# Fitting a nanobody to an acidic helical surface

The target, an acyl carrier protein from Eubacteriaceae, poses a problem of mixed chemistry. Its helices display nonpolar side chains among many glutamates, so a binder must cover greasy patches while accommodating the negative charges beside them.

Target sequence: MDTFEKIKGIILDHLDVKEEDITLNADLMEDIGADSLDIAEIIMAIEEEFNIELNEEDIEKMKTIKDLVEYLEK

Starting nanobody: QVQLQESGGGLVQAGGSLRLSCAASGNSFRIVDQGWYRQAPGKEREFVASIALFSITEYADSVKGRFTISRDNAKNTVYLQMNSLKPEDTAVYYCAVLVLDRGRRGTSTTYWGQGTQVTVSS

The predicted pose of the binder on its target:
Amino acid sequence: MDTFEKIKGIILDHLDVKEEDITLNADLMEDIGADSLDIAEIIMAIEEEFNIELNEEDIEKMKTIKDLVEYLEK
Amino acid sequence: QVQLQESGGGLVQAGGSLRLSCAASGNSFRIVDQGWYRQAPGKEREFVASIALFSITEYADSVKGRFTISRDNAKNTVYLQMNSLKPEDTAVYYCAVLVLDRGRRGTSTTYWGQGTQVTVSS
Repeated sequence: MDTFEKIKGIILDHLDVKEEDITLNADLMEDIGADSLDIAEIIMAIEEEFNIELNEEDIEKMKTIKDLVEYLEK
Repeated sequence: QVQLQESGGGLVQAGGSLRLSCAASGNSFRIVDQGWYRQAPGKEREFVASIALFSITEYADSVKGRFTISRDNAKNTVYLQMNSLKPEDTAVYYCAVLVLDRGRRGTSTTYWGQGTQVTVSS
């Protein structure tokens, strides 16, 4: 399963949103409607899935799902 | 467990400035929101300022334009720069940090500092 599909699955598990709204260019807050607690929970789920730890400085720079995918695929 | 260490309070004359700091330490947590509250004698604790993910800030109307919240993520430290201080700003200032516990997923907890006294003399 590719990185984007894993991230989409995590988002769907945490938010009541349509799968079709989850795109690479979507902004988690503006387009998908996640608040700060939602985002923190999703980030922690991603950290567990990919066995990594995301630092706050990098998180602040990630505006879209594509930004996150590119970070995880490095 | 999260531990908070506040500093920077004190006595200052009206028109002066102070900078408060609150360092969070511990492991197995992710900070969601950080903020400052204050409590004057005989009054209820009131919101002052907060900073959330993506550096989204909020301020009480009474401090807008005079106080600035900021943070240093590498140090898990939040700051409150207080300028143009007034006697009405006299209070005990409390740091508050909302965290998610990495060890107990889905559990959030708010931690409070012990408070630091700010006294503004006229």

None of these nanobodies has been made or assayed, and every structure and outcome is computed. Residues are numbered sequentially along each chain, without an antibody numbering scheme. Substitutions are always in the binder, and each candidate is built from the best design so far and compared with it.

## 1. L98Y

Binder L98, in CDR3, has no persistent contact with the target. Changing it to tyrosine has a neutral predicted effect, and the substitution is not kept. The ring only grazes target L37, probably too little to matter, while binder R102 loses its salt bridge to target E53.

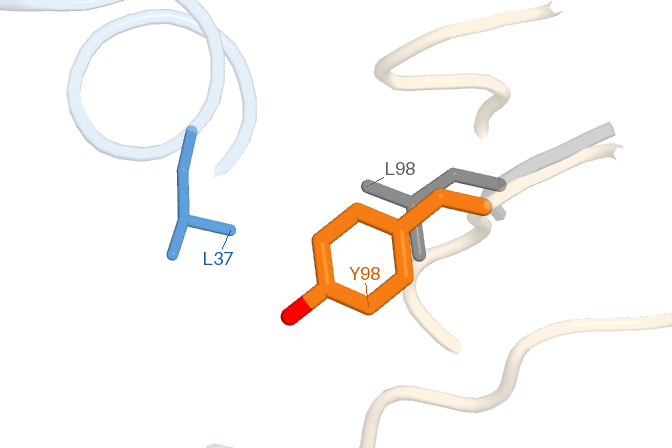
L98Y near target L37, with the old side chain in gray, the new one in orange and target residues in blue. Only one of the repeated predictions is pictured each time, with dashes for its possible hydrogen bonds; the text follows the consensus of the predictions, so the two can differ.

## 2. R30P

In CDR1, binder R30 lies against target A40, I43 and M44, forms salt bridges with E47 and E56, and hydrogen-bonds to the backbone of target L54. The proline candidate is expected to be a weaker binder and is dropped. It cannot be placed reliably on the target. Proline may lack the reach to cover this patch, and it also restricts the loop's backbone.

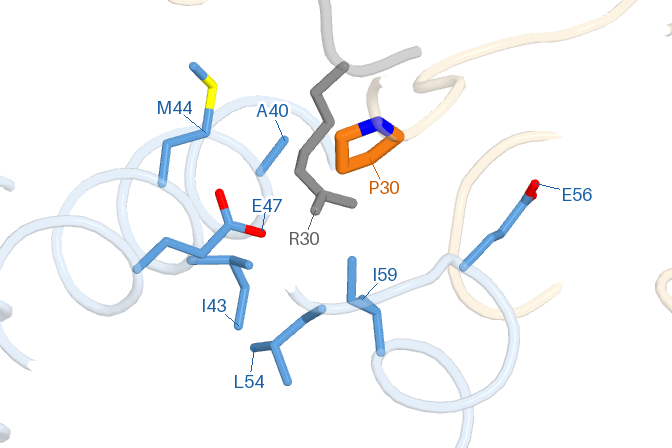
R30P with target A40, I43, M44, E47 and E56.

## 3. D101V

Binder D101, in CDR3, only brushes target M44. With valine there, predicted binding is essentially unchanged, so aspartate stays. Valine makes the same glancing contact, suggesting that this position is too peripheral for its charge to matter much.

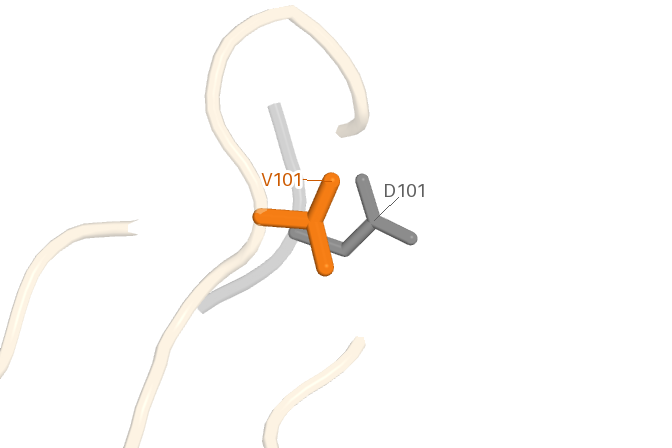
D101V, with no target residue close enough to be drawn.

## 4. V32N

Binder V32, in CDR1, rests on target S36 and L37. Asparagine is predicted to destabilize the complex and is discarded. The binding geometry becomes uncertain, plausibly because a polar amide gives up hydrogen bonds with water and gets none back from a leucine side chain.

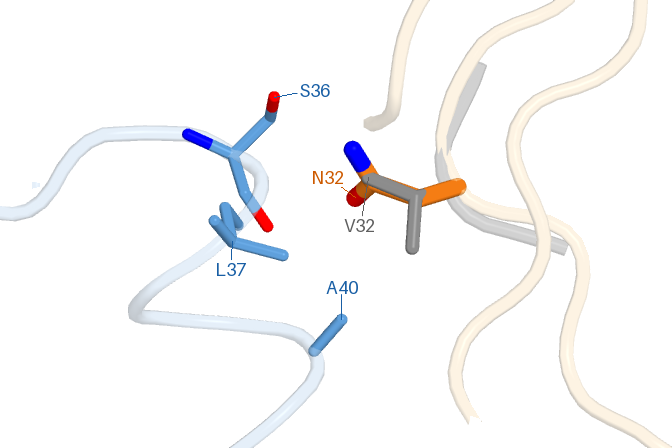
V32N with target S36, L37 and A40.

## 5. A52S

Binder A52, in CDR2, sits at the edge of contact with target S36. The calculation has no real preference for serine, and alanine remains. The new hydroxyl does hydrogen-bond to target S36, but that may merely replace a bond to water.

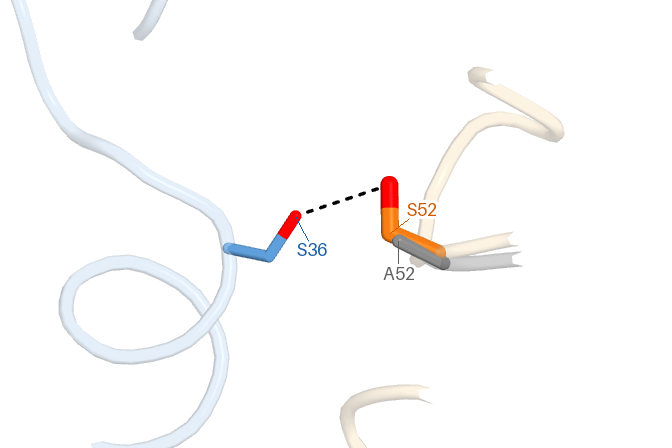
A52S beside target S36.

## 6. L100Y and G106S

In CDR3, binder L100 nestles against target L37, A40, E41 and M44, while G106 skims target E41. The predicted effect of the pair is negative, and neither is kept. No dependable pose emerges. Tyrosine could crowd the helix, or serine could disturb a conformation that needs glycine; this candidate cannot distinguish them.

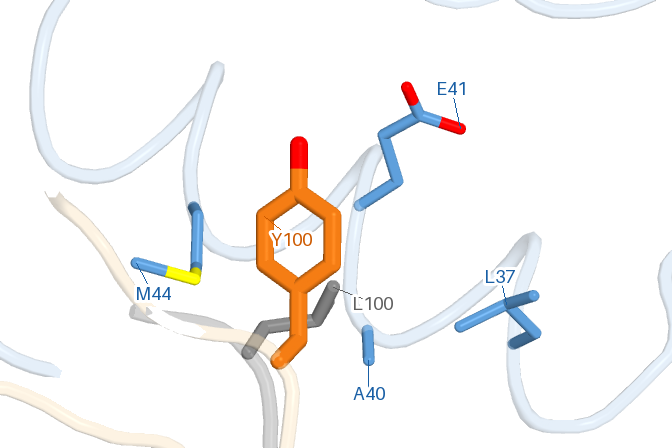
L100Y with target L37, A40, E41 and M44.

## 7. R30N and L100V

Binder R30 and L100 both cover target A40 and M44, and R30 also pairs with target E47 and E56. Shortening both is disfavored by the calculation, so the originals stay. The model no longer settles on a clear arrangement. Reduced coverage of the nonpolar patch is a reasonable explanation, though neither substitution can be singled out here.

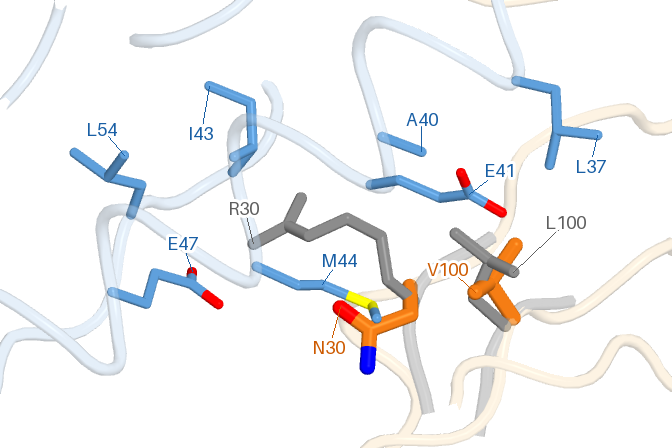
R30N and L100V with target L37, A40, I43, M44 and E47.

## 8. D33H

Binder D33, in CDR1, makes marginal contact with target S36. Histidine leaves the expected binding about the same and is not adopted. Its contact is equally faint, and removing a negative charge here apparently offers little, even against an acidic target.

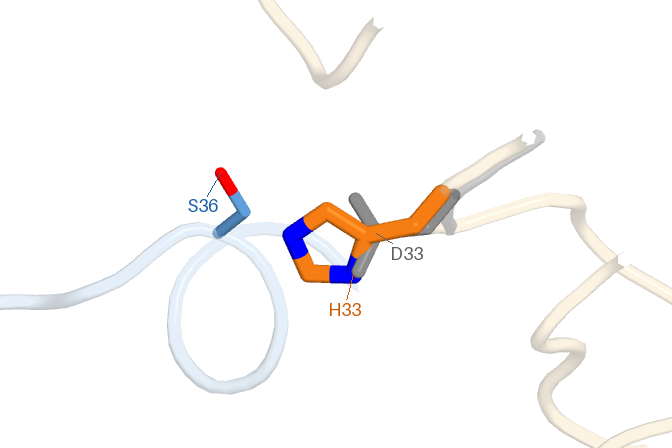
D33H beside target S36.

## 9. L100P and R102K

Binder L100 covers target L37, A40, E41 and M44; R102 leans on M44 and forms salt bridges with target E47 and E53. Together the substitutions are predicted to be roughly neutral, and they are set aside. Proline retains target L37 and M44, lysine finds no lasting partner, and binder L53 slips off target A40. New contacts may compensate: binder R105 reaches target H14 and the D13 backbone, and the binder G106 backbone hydrogen-bonds to target E41.

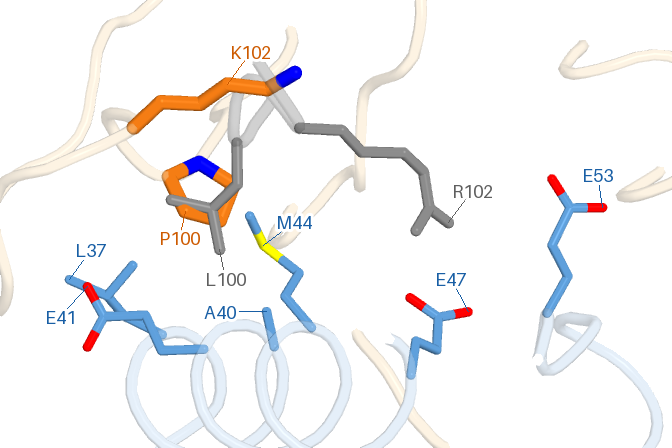
L100P and R102K with target L37, M44, E47 and E53.

## 10. F54R and R105K

Binder F54, in CDR2, packs against target M29, I39 and E60, and its backbone hydrogen-bonds to E60. Binder R105 pairs with target E48. This candidate is expected to bind about as well as the best design so far and does not replace it. R54 leaves target I39 but forms a salt bridge with D27, lies against M29 and K63, and hydrogen-bonds to the M62 and K63 backbone. K105 loses target E48, so gains and losses may cancel.

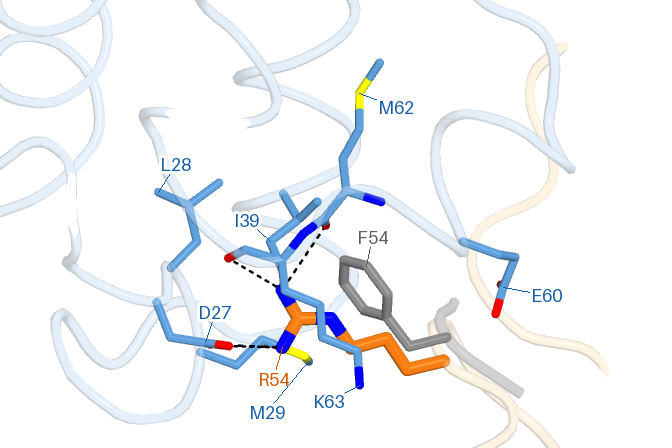
F54R with target D27, M29, I39, E60, M62 and K63.

## 11. R30N

Binder R30 spans target A40, I43 and M44 and the charges of E47 and E56. Asparagine alone is predicted to destabilize the complex and is rejected. Again the pose is uncertain, showing that this substitution could account for candidate 7 without L100V. A short polar side chain probably covers the nonpolar patch poorly.

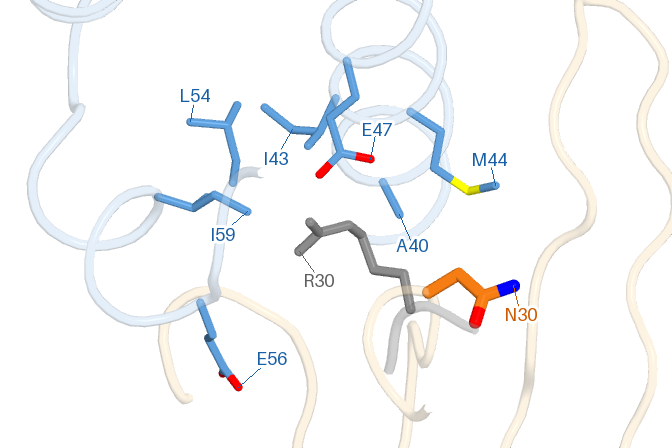
R30N with target A40, I43, M44, E47 and E56.

## 12. F54Y

The binder F54 ring contacts target M29, I39 and E60. Adding a hydroxyl has a large positive predicted effect, and this candidate becomes the best design so far. Y54 keeps those contacts and the backbone bond to target E60, extends to M62 and K63, and hydrogen-bonds to the M62 backbone. Arginine also reached this loop, but tyrosine does so without giving up target I39, which may explain the benefit. The gain comes despite binder L53 losing target A40 and binder R102 losing target E53.

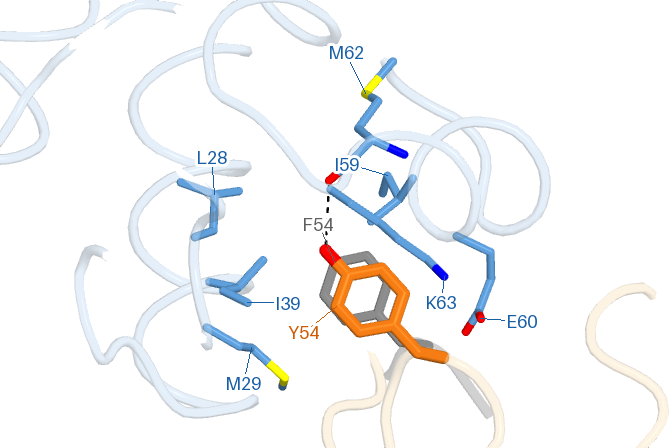
F54Y with target M29, I39, E60, M62 and K63.

## 13. L53Y

With Y54 in place, binder L53 touches target I39 and hydrogen-bonds through its backbone to target S36. Tyrosine makes little difference to predicted binding, so leucine stays. The ring spreads across target S36, I39, A40 and I59, but the hydrogen bond disappears. There seems to be room for bulk, with no net reward.

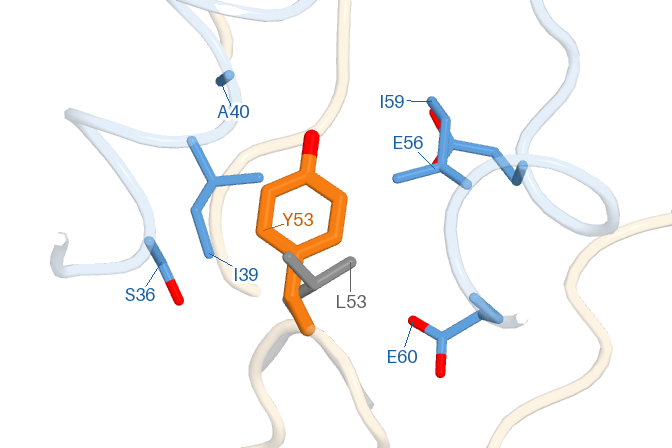
L53Y with target S36, I39, A40 and I59.

## 14. L53D

The same leucine, next to target S36 and I39, now becomes aspartate. This candidate is expected to be a much weaker binder and is abandoned. The carboxylate lies near target E56 and E60, so charge repulsion probably compounds the loss of nonpolar contact. Binder R30 picks up target I43, evidently without making up the deficit.

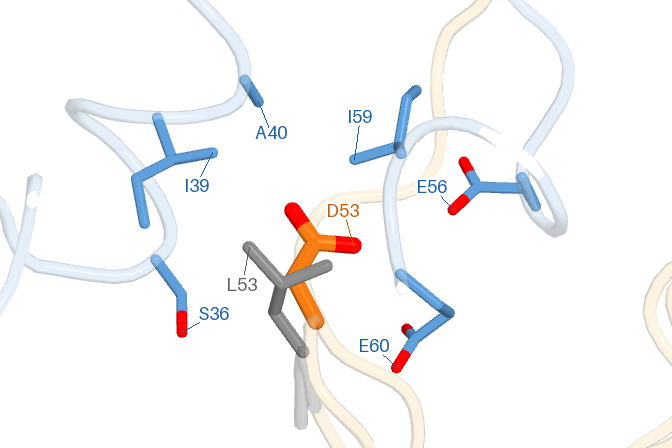
L53D with target I39, E56 and E60.

## 15. R30I and L53I

In the best design so far, binder R30 contacts target A40 and M44, pairs with E47 and E56, and bonds to the target L54 backbone. Binder L53 meets target S36 and I39. The double substitution is favored by the calculation and is carried forward.

I30 covers target A40, I43 and M44, while I53 covers target S36, I39 and A40. Nearby, binder S28 gains a hydrogen bond to target E53, and binder I31 rests against target E56 and bonds to it through its backbone. Neither substitution can take sole credit, but R30's salt bridges are dispensable in this setting. Proline and asparagine may therefore have suffered more from poor fit than from lost charge.

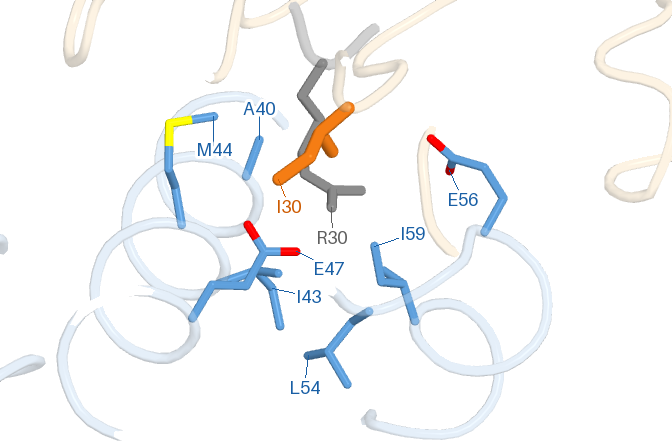
R30I with target A40, I43, M44, E47 and E56.

## 16. R105P and T107V

In CDR3, binder R105 forms a salt bridge with target E48, and T107 has no regular partner. The predicted stability of the complex hardly moves, and the pair is not retained. P105 just grazes target M44, V107 remains unengaged, and binder L100 regains target L37. The lost salt bridge may be worth little, or that packing may offset it.

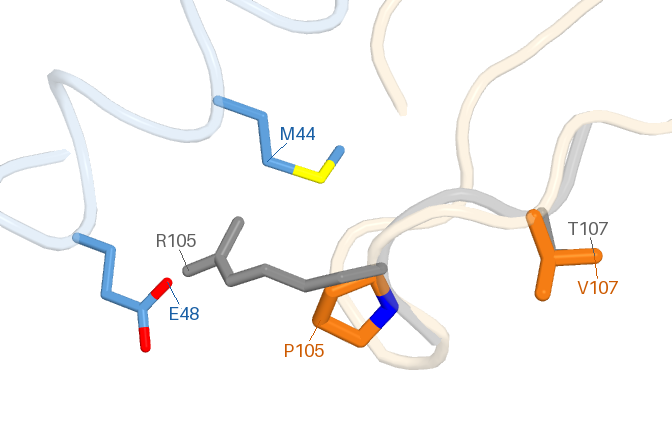
R105P and T107V with target M44 and E48.

## What this target wants

The best design overall is candidate 15, carrying R30I, L53I and F54Y. It is predicted to bind far better than the starting nanobody, although its modelled interface is only moderately certain.

Final nanobody: QVQLQESGGGLVQAGGSLRLSCAASGNSFIIVDQGWYRQAPGKEREFVASIAIYSITEYADSVKGRFTISRDNAKNTVYLQMNSLKPEDTAVYYCAVLVLDRGRRGTSTTYWGQGTQVTVSS

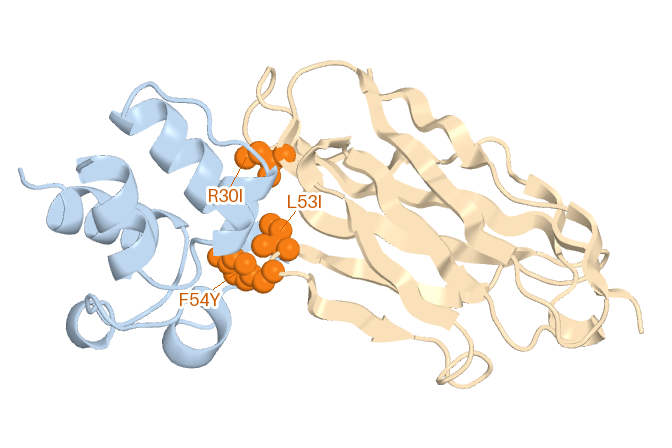
The final complex, with the target in pale blue, the binder in pale orange and the side chains that differ from the start as orange spheres.

The predictions favor nonpolar coverage of the helical face formed by target L37, I39, A40, I43 and M44. Binder I30, V32, I53 and L100 supply it, with the isoleucines supported only as a pair. The clearest preference is for tyrosine at binder position 54, whose ring packs against target M29 and I39 while its hydroxyl can reach the M62 backbone.

Around this core, binder R71 pairs with target E60, R102 with target E47 and E53, and R105 with target E48. R71 is never varied, and the others are replaced in paired substitutions without predicted loss, so none is shown to be essential. Changes at peripheral binder positions 33, 52, 98 and 101 offer little.

The calculations argue against asparagine at binder positions 30 and 32, proline at 30, and L100Y combined with G106S. Most strongly, they disfavor a negative charge at binder position 53, beside target E56 and E60.